A loop phenylalanine, next to helices that carry leucine, isoleucine and arginine side chains, marks the site studied here on phosphoenolpyruvate carboxykinase from Pseudomonas. The binder is a nanobody. All structures and binding effects are computed rather than measured, and may be mistaken.

Target sequence: MGFNNFSDELAVLEIVRSANFVRPGKLTSGQIYLALIRLQSDVPAAGEFMAMIDELVKEGLLVSAAVLEHDISFPYVQHIVLGVTETGAAVLENLSFQADLFYM

Starting nanobody: QVQLVETGGGLVQPGGSLKLSCAASGSISSDYVVGWYRQAPGKQRELVATMFSEDNKKSEDSVKGRFTISRDNAKNTVYLQMNSLKPEDTAVYYCNALIDLPRFREYWGQGTQVTVSS

Predicted complex (target, then binder):
């Protein structure tokens, strides 16, 4: 069983993990959002997404190298994300037993 | 700064066609990712089509083969060609432009109503 927010968080973790495997380096919060849009039609609003990335960093699931300066027209915290932490990877591994909940 | 204005919505019979236009008041270079979203009464806004580049377009499964996103950079305009319309396509359609240079920003239009009904 998963909620939309939970499934979006797992998609983000997989996007970041997969990107580092293919092209080691950094992804901005915006690049992750654009990747999510490529993968699914039911995406959170941009502000909610930025808050979700920020929360994943604070929870220790994503590694942030830097916070990007924002402006008044789009006043959300944005990150340069280096990768998924060991805790974040464990979340993905633990939920592989429940792959049928996502692939449905 | 970009402002987006949608036109071309209206009432159409099932099986009909509409072409939505989204005129941008600021420059939308090829660096912008443009898209169309829709929101039906009582539902969340959903992605319909995205154009990441001239050669990289995506339409969602429910509209694949029926809806086509395009753009004319000389006219600063984005289009959504909608064919074989069904009652379930009834929604407010929103144009969207995204850019992640140097940091992420997004712009939305006000929406245009599309109603598919006999």
């Amino acid at each position: 069983m998963g909620f939309n927010n939970f499934s979006d968080e797992l998609a983000v973790l997989e996007i970041v993990r997969s990107a580092n495997f293919v092209r080691p380096g950094k992804l901005t919060s915006g690049q992750i959002y654009l990747a999510l849009i490529r993968l699914q039609s039911d995406v959170p609003a941009a502000g909610e997404f930025m808050a979700m990335i920020d929360e994943l960093v604070k929870e220790g699931l994503l590694v942030s190298a830097a916070v990007l300066e924002h402006d008044i027209s789009f006043p959300y915290v944005q990150h340069i994300v280096l990768g998924v932490t060991e805790t974040g990877a464990a979340v993905l591994e633990n939920l592989s037993f429940q792959a049928d909940l996502f692939y449905m | 700064q970009v402002q987006l204005v949608e036109t071309g919505g209206g009432l159409v019979q099932p099986g009909g066609s509409l072409k939505l236009s989204c005129a941008a008041s600021g420059s939308i270079s090829s660096d912008y990712v443009v898209g169309w979203y829709r929101q039906a009464p009582g539902k969340q806004r959903e992605l319909v089509a995205t154009m990441f580049s001239e050669d990289n377009k995506k339409s969602e499964d429910s509209v694949k083969g029926r809806f086509t996103i395009s753009r004319d950079n000389a006219k600063n305009t984005v289009y959504l060609q909608m064919n074989s319309l069904k009652p379930e396509d009834t929604a407010v359609y929103y144009c969207n432009a995204l850019i992640d240079l140097p940091r992420f920003r997004e712009y939305w239009g006000q929406g245009t109503q599309v109603t598919v009904s006999s």

Residues are numbered sequentially along each chain, not by an antibody scheme. Each design makes its substitutions in the best nanobody so far, called the incumbent, and is compared with it.

## Design 1

Is the variant with N to D at position 56 predicted to bind more strongly than the starting nanobody?

Result: Yes, more strongly, and it becomes the incumbent. In CDR2, N56 only grazes target R38, whereas D56 forms a salt bridge with it. Pairing that positive charge probably explains the gain. Binder E106 also comes to rest against target F74.

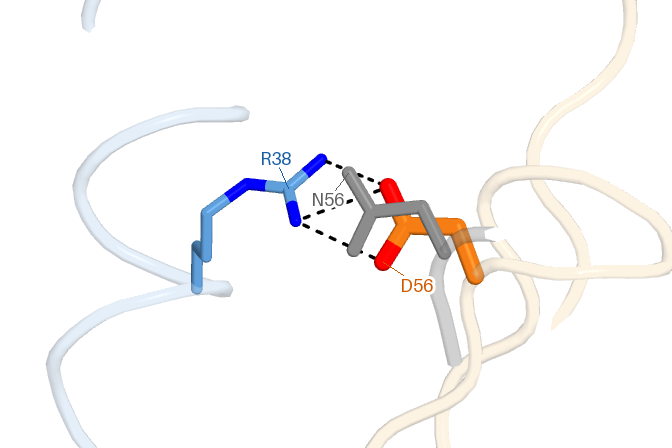
N to D at position 56 beside target R38, with the old side chain gray, the new one orange and the target's residues blue. Throughout, dashed lines are the polar contacts of just the one model drawn; the description keeps to bonds found in a majority of the models.

## Design 2

With T to V at position 50 and D to R at position 100, would predicted binding suffer?

Result: Yes, badly, and the incumbent stays. Binder T50 lies against target I37, while D100 in CDR3 hydrogen-bonds to target T28 and touches G30. The variant cannot be placed reliably. A long cation may fit poorly where a short acid sat, but neither substitution can be blamed alone.

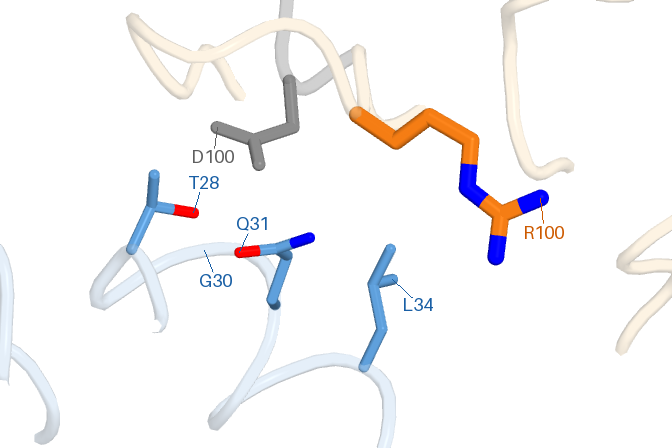
D to R at position 100, with target T28, G30, Q31 and L34.

## Design 3

Does T to A at position 50 favour or disfavour modelled binding?

Result: It does neither, so T50 stays. The smaller alanine gives up threonine's contact with target I37, while binder L98 picks up target L34. The threonine contact appears dispensable.

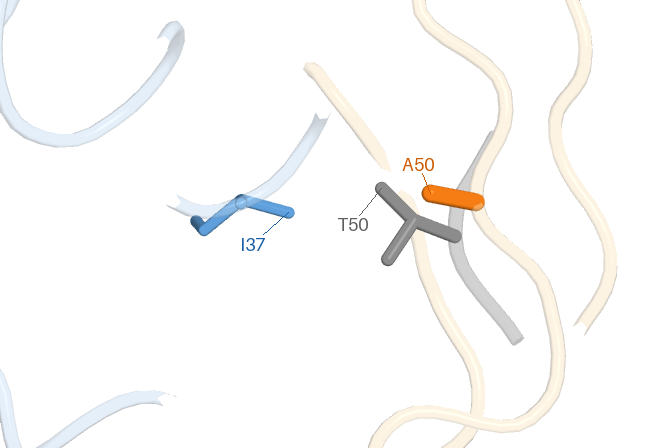
T to A at position 50, near target I37.

## Design 4

Predict the direction in which V to M at position 34 shifts affinity.

Result: Upward; computed affinity rises, and M34 is carried forward. Neither side chain at this CDR1 position keeps a steady hold on the target, although binder L98 gains contact with target L34. Methionine might adjust the nanobody's own packing, but the contacts leave the gain largely unexplained.

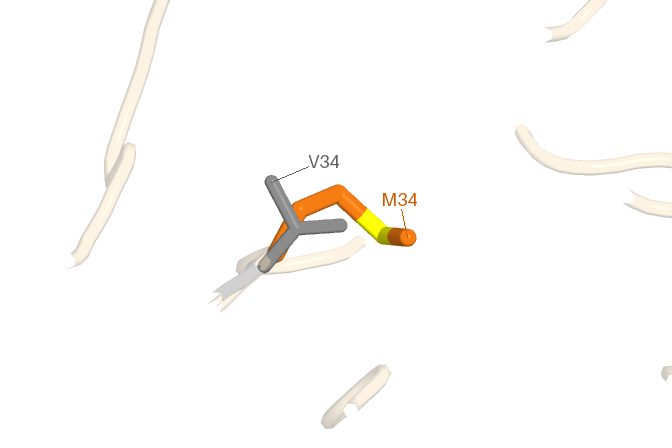
V to M at position 34, with no target residue close enough to draw.

## Design 5

Is D to R at position 56 expected to improve or spoil binding?

Result: It is expected to spoil it severely, so D56 stays. Binder R56 touches target R38 and hydrogen-bonds to its backbone, but the salt bridge is gone. Binder K58 loses its hold on target I37 and R38, and binder E60 its hydrogen bond to target S41. A new salt bridge from binder R105 to target D71 does not compensate. With acid ahead of amide and arginine far behind, charge probably governs this position.

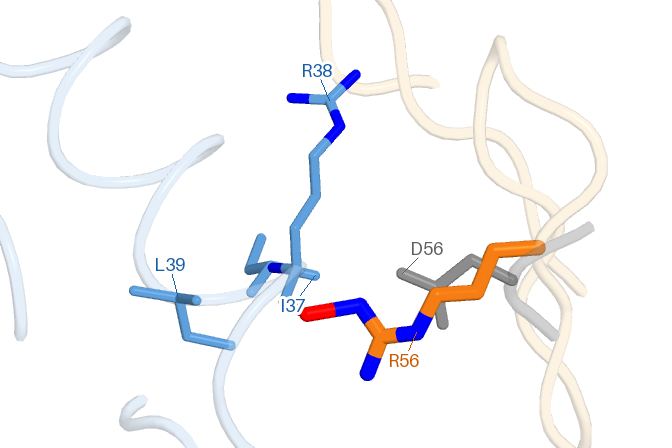
D to R at position 56, with target I37, R38 and L39 and the old binder laid onto the new pose.

## Design 6

Is this binder improved by L to M at position 98 together with R to P at position 103?

Result: It appears so in the prediction, and both enter the incumbent. Binder L98 touches target L34, while the flexible M98 reaches I37 too. Binder R103 hydrogen-bonds to the backbone of target E69 and touches D71, whereas P103 only brushes L68, E69 and Q78. Elsewhere, binder P102 meets target T28, and binder R105 forms a salt bridge with target D71. Broader nonpolar contact or a stiffer CDR3 could help, but the credit cannot be divided.

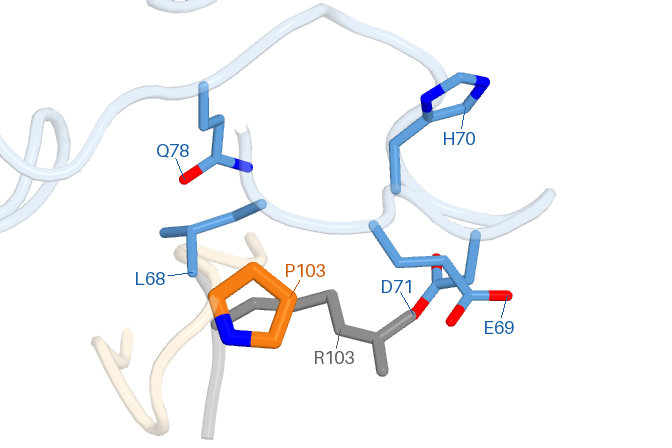
R to P at position 103, with target L68, E69, H70, D71 and Q78.

## Design 7

Is the variant with F to D at position 52 and R to N at position 105 a stronger predicted binder than the incumbent?

Result: No, far weaker, and it is dropped. Binder F52 lies against target I37 and R38, and binder R105 pairs with target D71. The variant has no dependable placement. Losing the ring, the positive charge or both could be responsible.

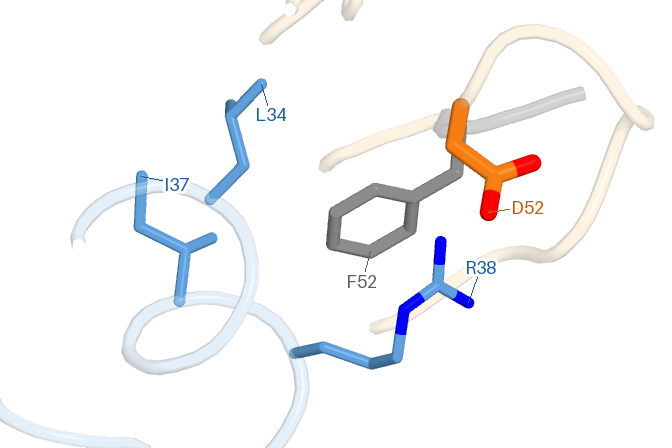
F to D at position 52, laid onto the earlier pose beside target L34, I37 and R38.

## Design 8

If E to F at position 106 were made, would modelled binding suffer?

Result: Yes, greatly, so E106 stays. In CDR3, the glutamate rests against target F74. Phenylalanine reaches target G30, M50, F74 and Q78, but the nanobody shifts. Binder F52 trades target I37 for L34, and binder E60 loses target S41. Binder L47 and M98 gain contacts with target I37 and Q31, respectively. The ring seems to win its contacts by disturbing a better arrangement.

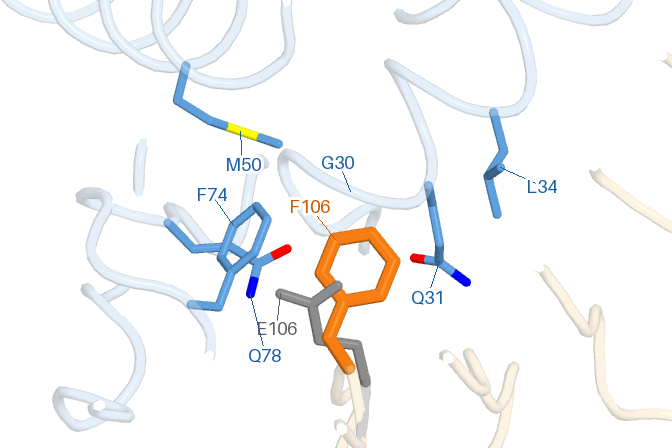
E to F at position 106, with target G30, Q31, L34, M50, F74 and Q78 and the old binder laid onto the new pose.

## Design 9

Comment on how P to D at position 102 with F to Y at position 104 affects predicted binding.

Result: The pair strongly disfavours it and is discarded. Binder P102 touches target T28. Binder F104 nestles among target G30, Y33, A46, M50 and F74, with a backbone hydrogen bond to Q78. The variant's position on the target is uncertain, and this design alone cannot show which substitution is at fault.

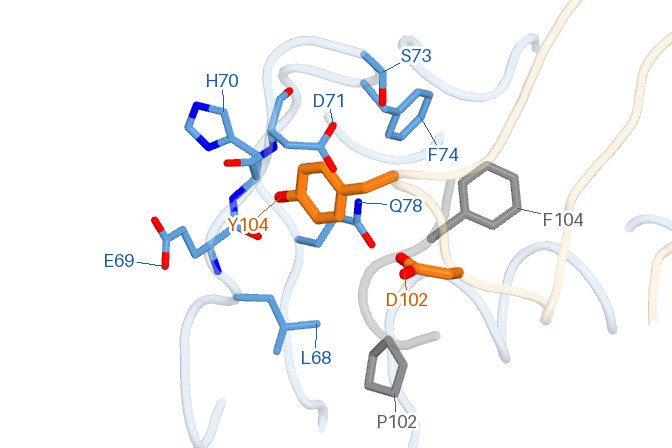
F to Y at position 104 and P to D at position 102, laid onto the earlier pose near target L68, E69, H70, D71, S73, F74 and Q78.

## Design 10

Which way does E to R at position 106 move computed affinity?

Result: Sharply downward, and the incumbent stands. Glutamate sits against target F74, but with arginine no convincing complex emerges. Greater size or reversed charge may be the cause.

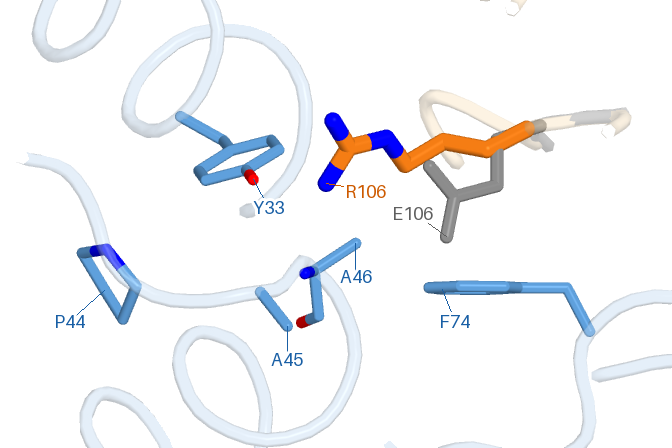
E to R at position 106, laid onto the earlier pose near target Y33, P44, A45, A46 and F74.

## Design 11

Does E to D at position 106 tend to improve or spoil predicted binding?

Result: It seems to do neither, so E106 remains. The shorter aspartate only skims target A46 and F74, while binder R105 gains contact with F74. Both acids work where phenylalanine and arginine do not, suggesting that modest size or negative charge matters more than close contact. No salt bridge explains the preference.

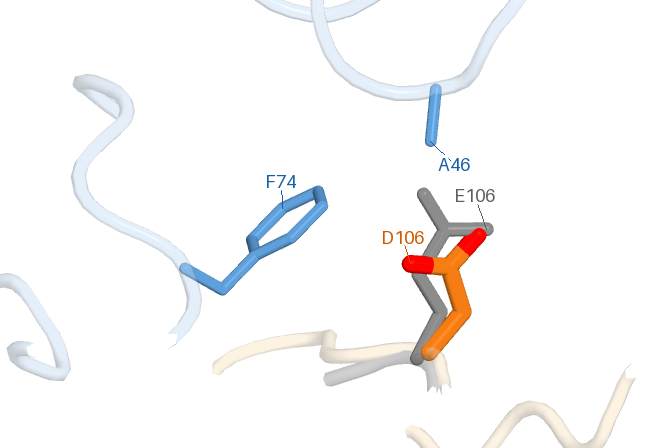
E to D at position 106, with target A46 and F74.

## Design 12

Is the binder improved by V to T at position 33 plus F to Y at position 52?

Result: It appears not; predicted binding worsens, and neither is kept. Binder T33 touches target L34 as valine does, but Y52 loses target I37 and scarcely reaches R38. Binder K58 and E60 lose their hydrogen bonds to the target, although D56 and K58 gain other contacts. Added hydroxyls may suit this largely nonpolar helix face poorly, but neither is tested alone.

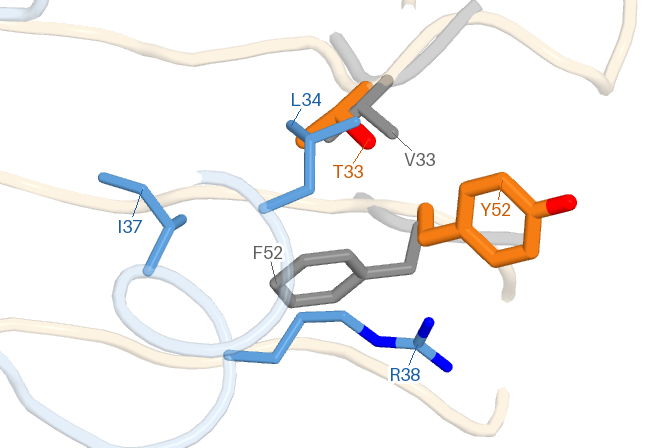
F to Y at position 52 and V to T at position 33, with target L34, I37 and R38.

## Design 13

Is the variant with K to T at position 58 expected to bind more strongly than the incumbent?

Result: No, about equally, and K58 stays. This CDR2 lysine hydrogen-bonds to the backbone of target I37 and Q40, whereas the shorter threonine just grazes R38. Binder F52 also loses target I37, and binder E60 its hydrogen bond to target S41. These contacts apparently can go at little net cost.

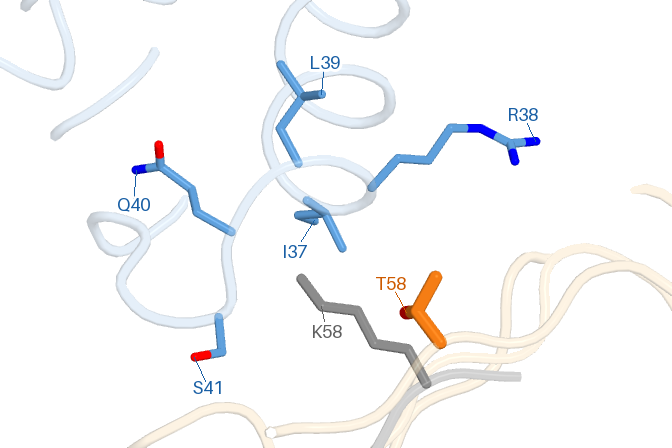
K to T at position 58, with target I37, R38, L39, Q40 and S41.

## Design 14

Would F to N at position 104 harm modelled binding?

Result: Yes, severely, so F104 stays. The ring occupies the pocket lined by target G30, Y33, A46, M50 and F74. With asparagine the nanobody sits differently, and N104 touches target T28 and hydrogen-bonds to Q31 instead. A small polar amide probably cannot replace the ring as an anchor.

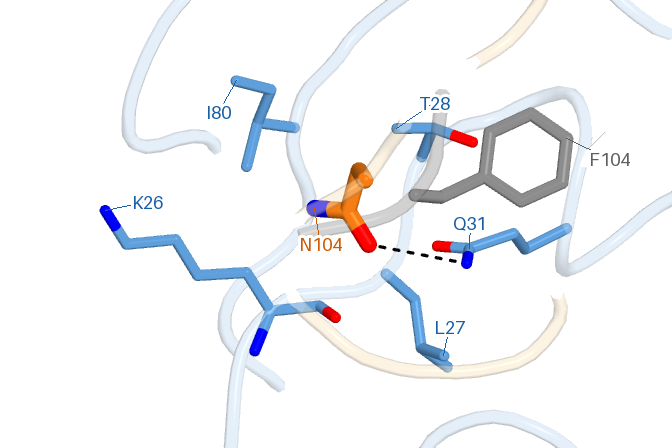
F to N at position 104, with target K26, L27, T28, Q31 and I80 and the old binder laid onto the new pose.

## Design 15

Does D to H at position 100 favour or disfavour predicted binding?

Result: It disfavours it, and D100 is retained. Histidine exchanges aspartate's hydrogen bond to target T28 and contact with G30 for contacts with Q31 and L34. Binder P102 moves from target T28 to L68. A short hydrogen-bond acceptor seems to fit best here, consistent with the arginine in design 2.

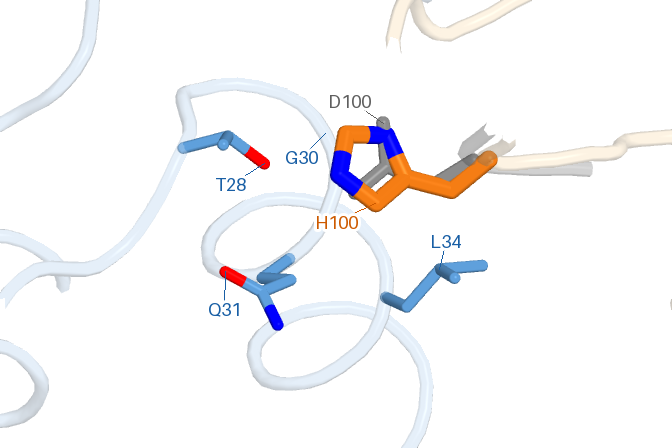
D to H at position 100, with target T28, G30, Q31 and L34.

## Design 16

Predict how F to Y at position 104, on its own, shifts affinity.

Result: In neither direction; computed affinity is about unchanged, and the incumbent holds. Tyrosine keeps the ring's pocket contacts and the backbone hydrogen bond to target Q78, and adds target L34. Either aromatic seems to serve, so the loss in design 9 probably comes from P to D at position 102, alone or in combination.

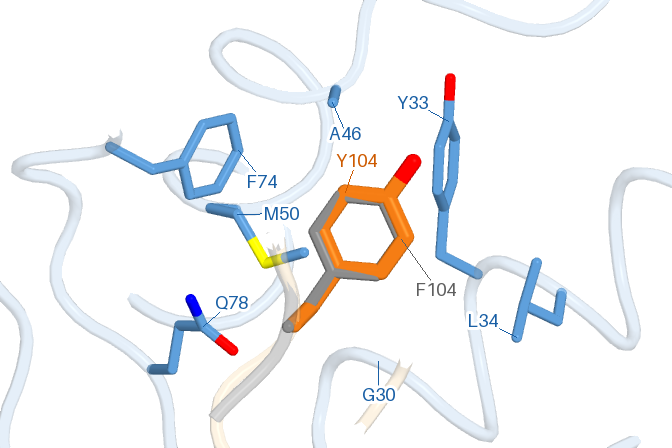
F to Y at position 104, with target G30, Y33, L34, A46, M50, F74 and Q78.

## What the target favours

The best overall is design 6, which is predicted to bind far better than the start. It carries N to D at position 56, V to M at position 34, L to M at position 98 and R to P at position 103.

Final nanobody: QVQLVETGGGLVQPGGSLKLSCAASGSISSDYVMGWYRQAPGKQRELVATMFSEDDKKSEDSVKGRFTISRDNAKNTVYLQMNSLKPEDTAVYYCNAMIDLPPFREYWGQGTQVTVSS

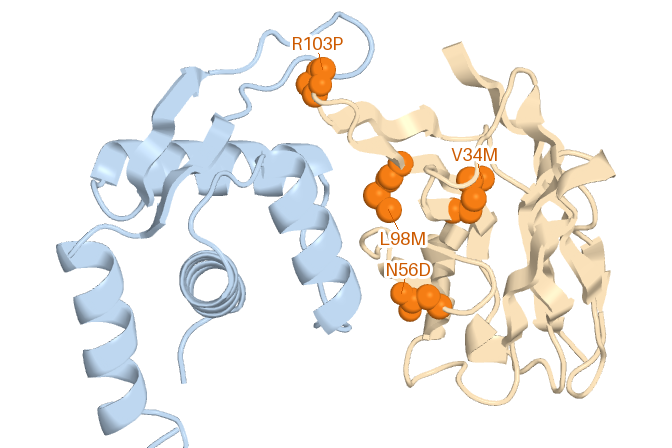
The final complex, with the target pale blue, the binder pale orange and side chains that differ from the start as orange spheres.

The predictions favour an aromatic ring, F or Y, at binder position 104 in the pocket beside target F74. They also favour an acid at 56 facing target R38, aspartate at 100 for target T28, and either acid at 106. Nonpolar V33, F52 and M98 cover target L34 and I37, while binder P102 meets target T28 and binder R105 pairs with target D71, though these positions, like P103, are only changed in pairs. Methionine at binder position 34 helps without steady contact, and positions 50 and 58 tolerate the smaller residues tried.

The predictions argue against arginine at binder position 56, histidine at 100, asparagine at 104, phenylalanine or arginine at 106, and probably aspartate at 102.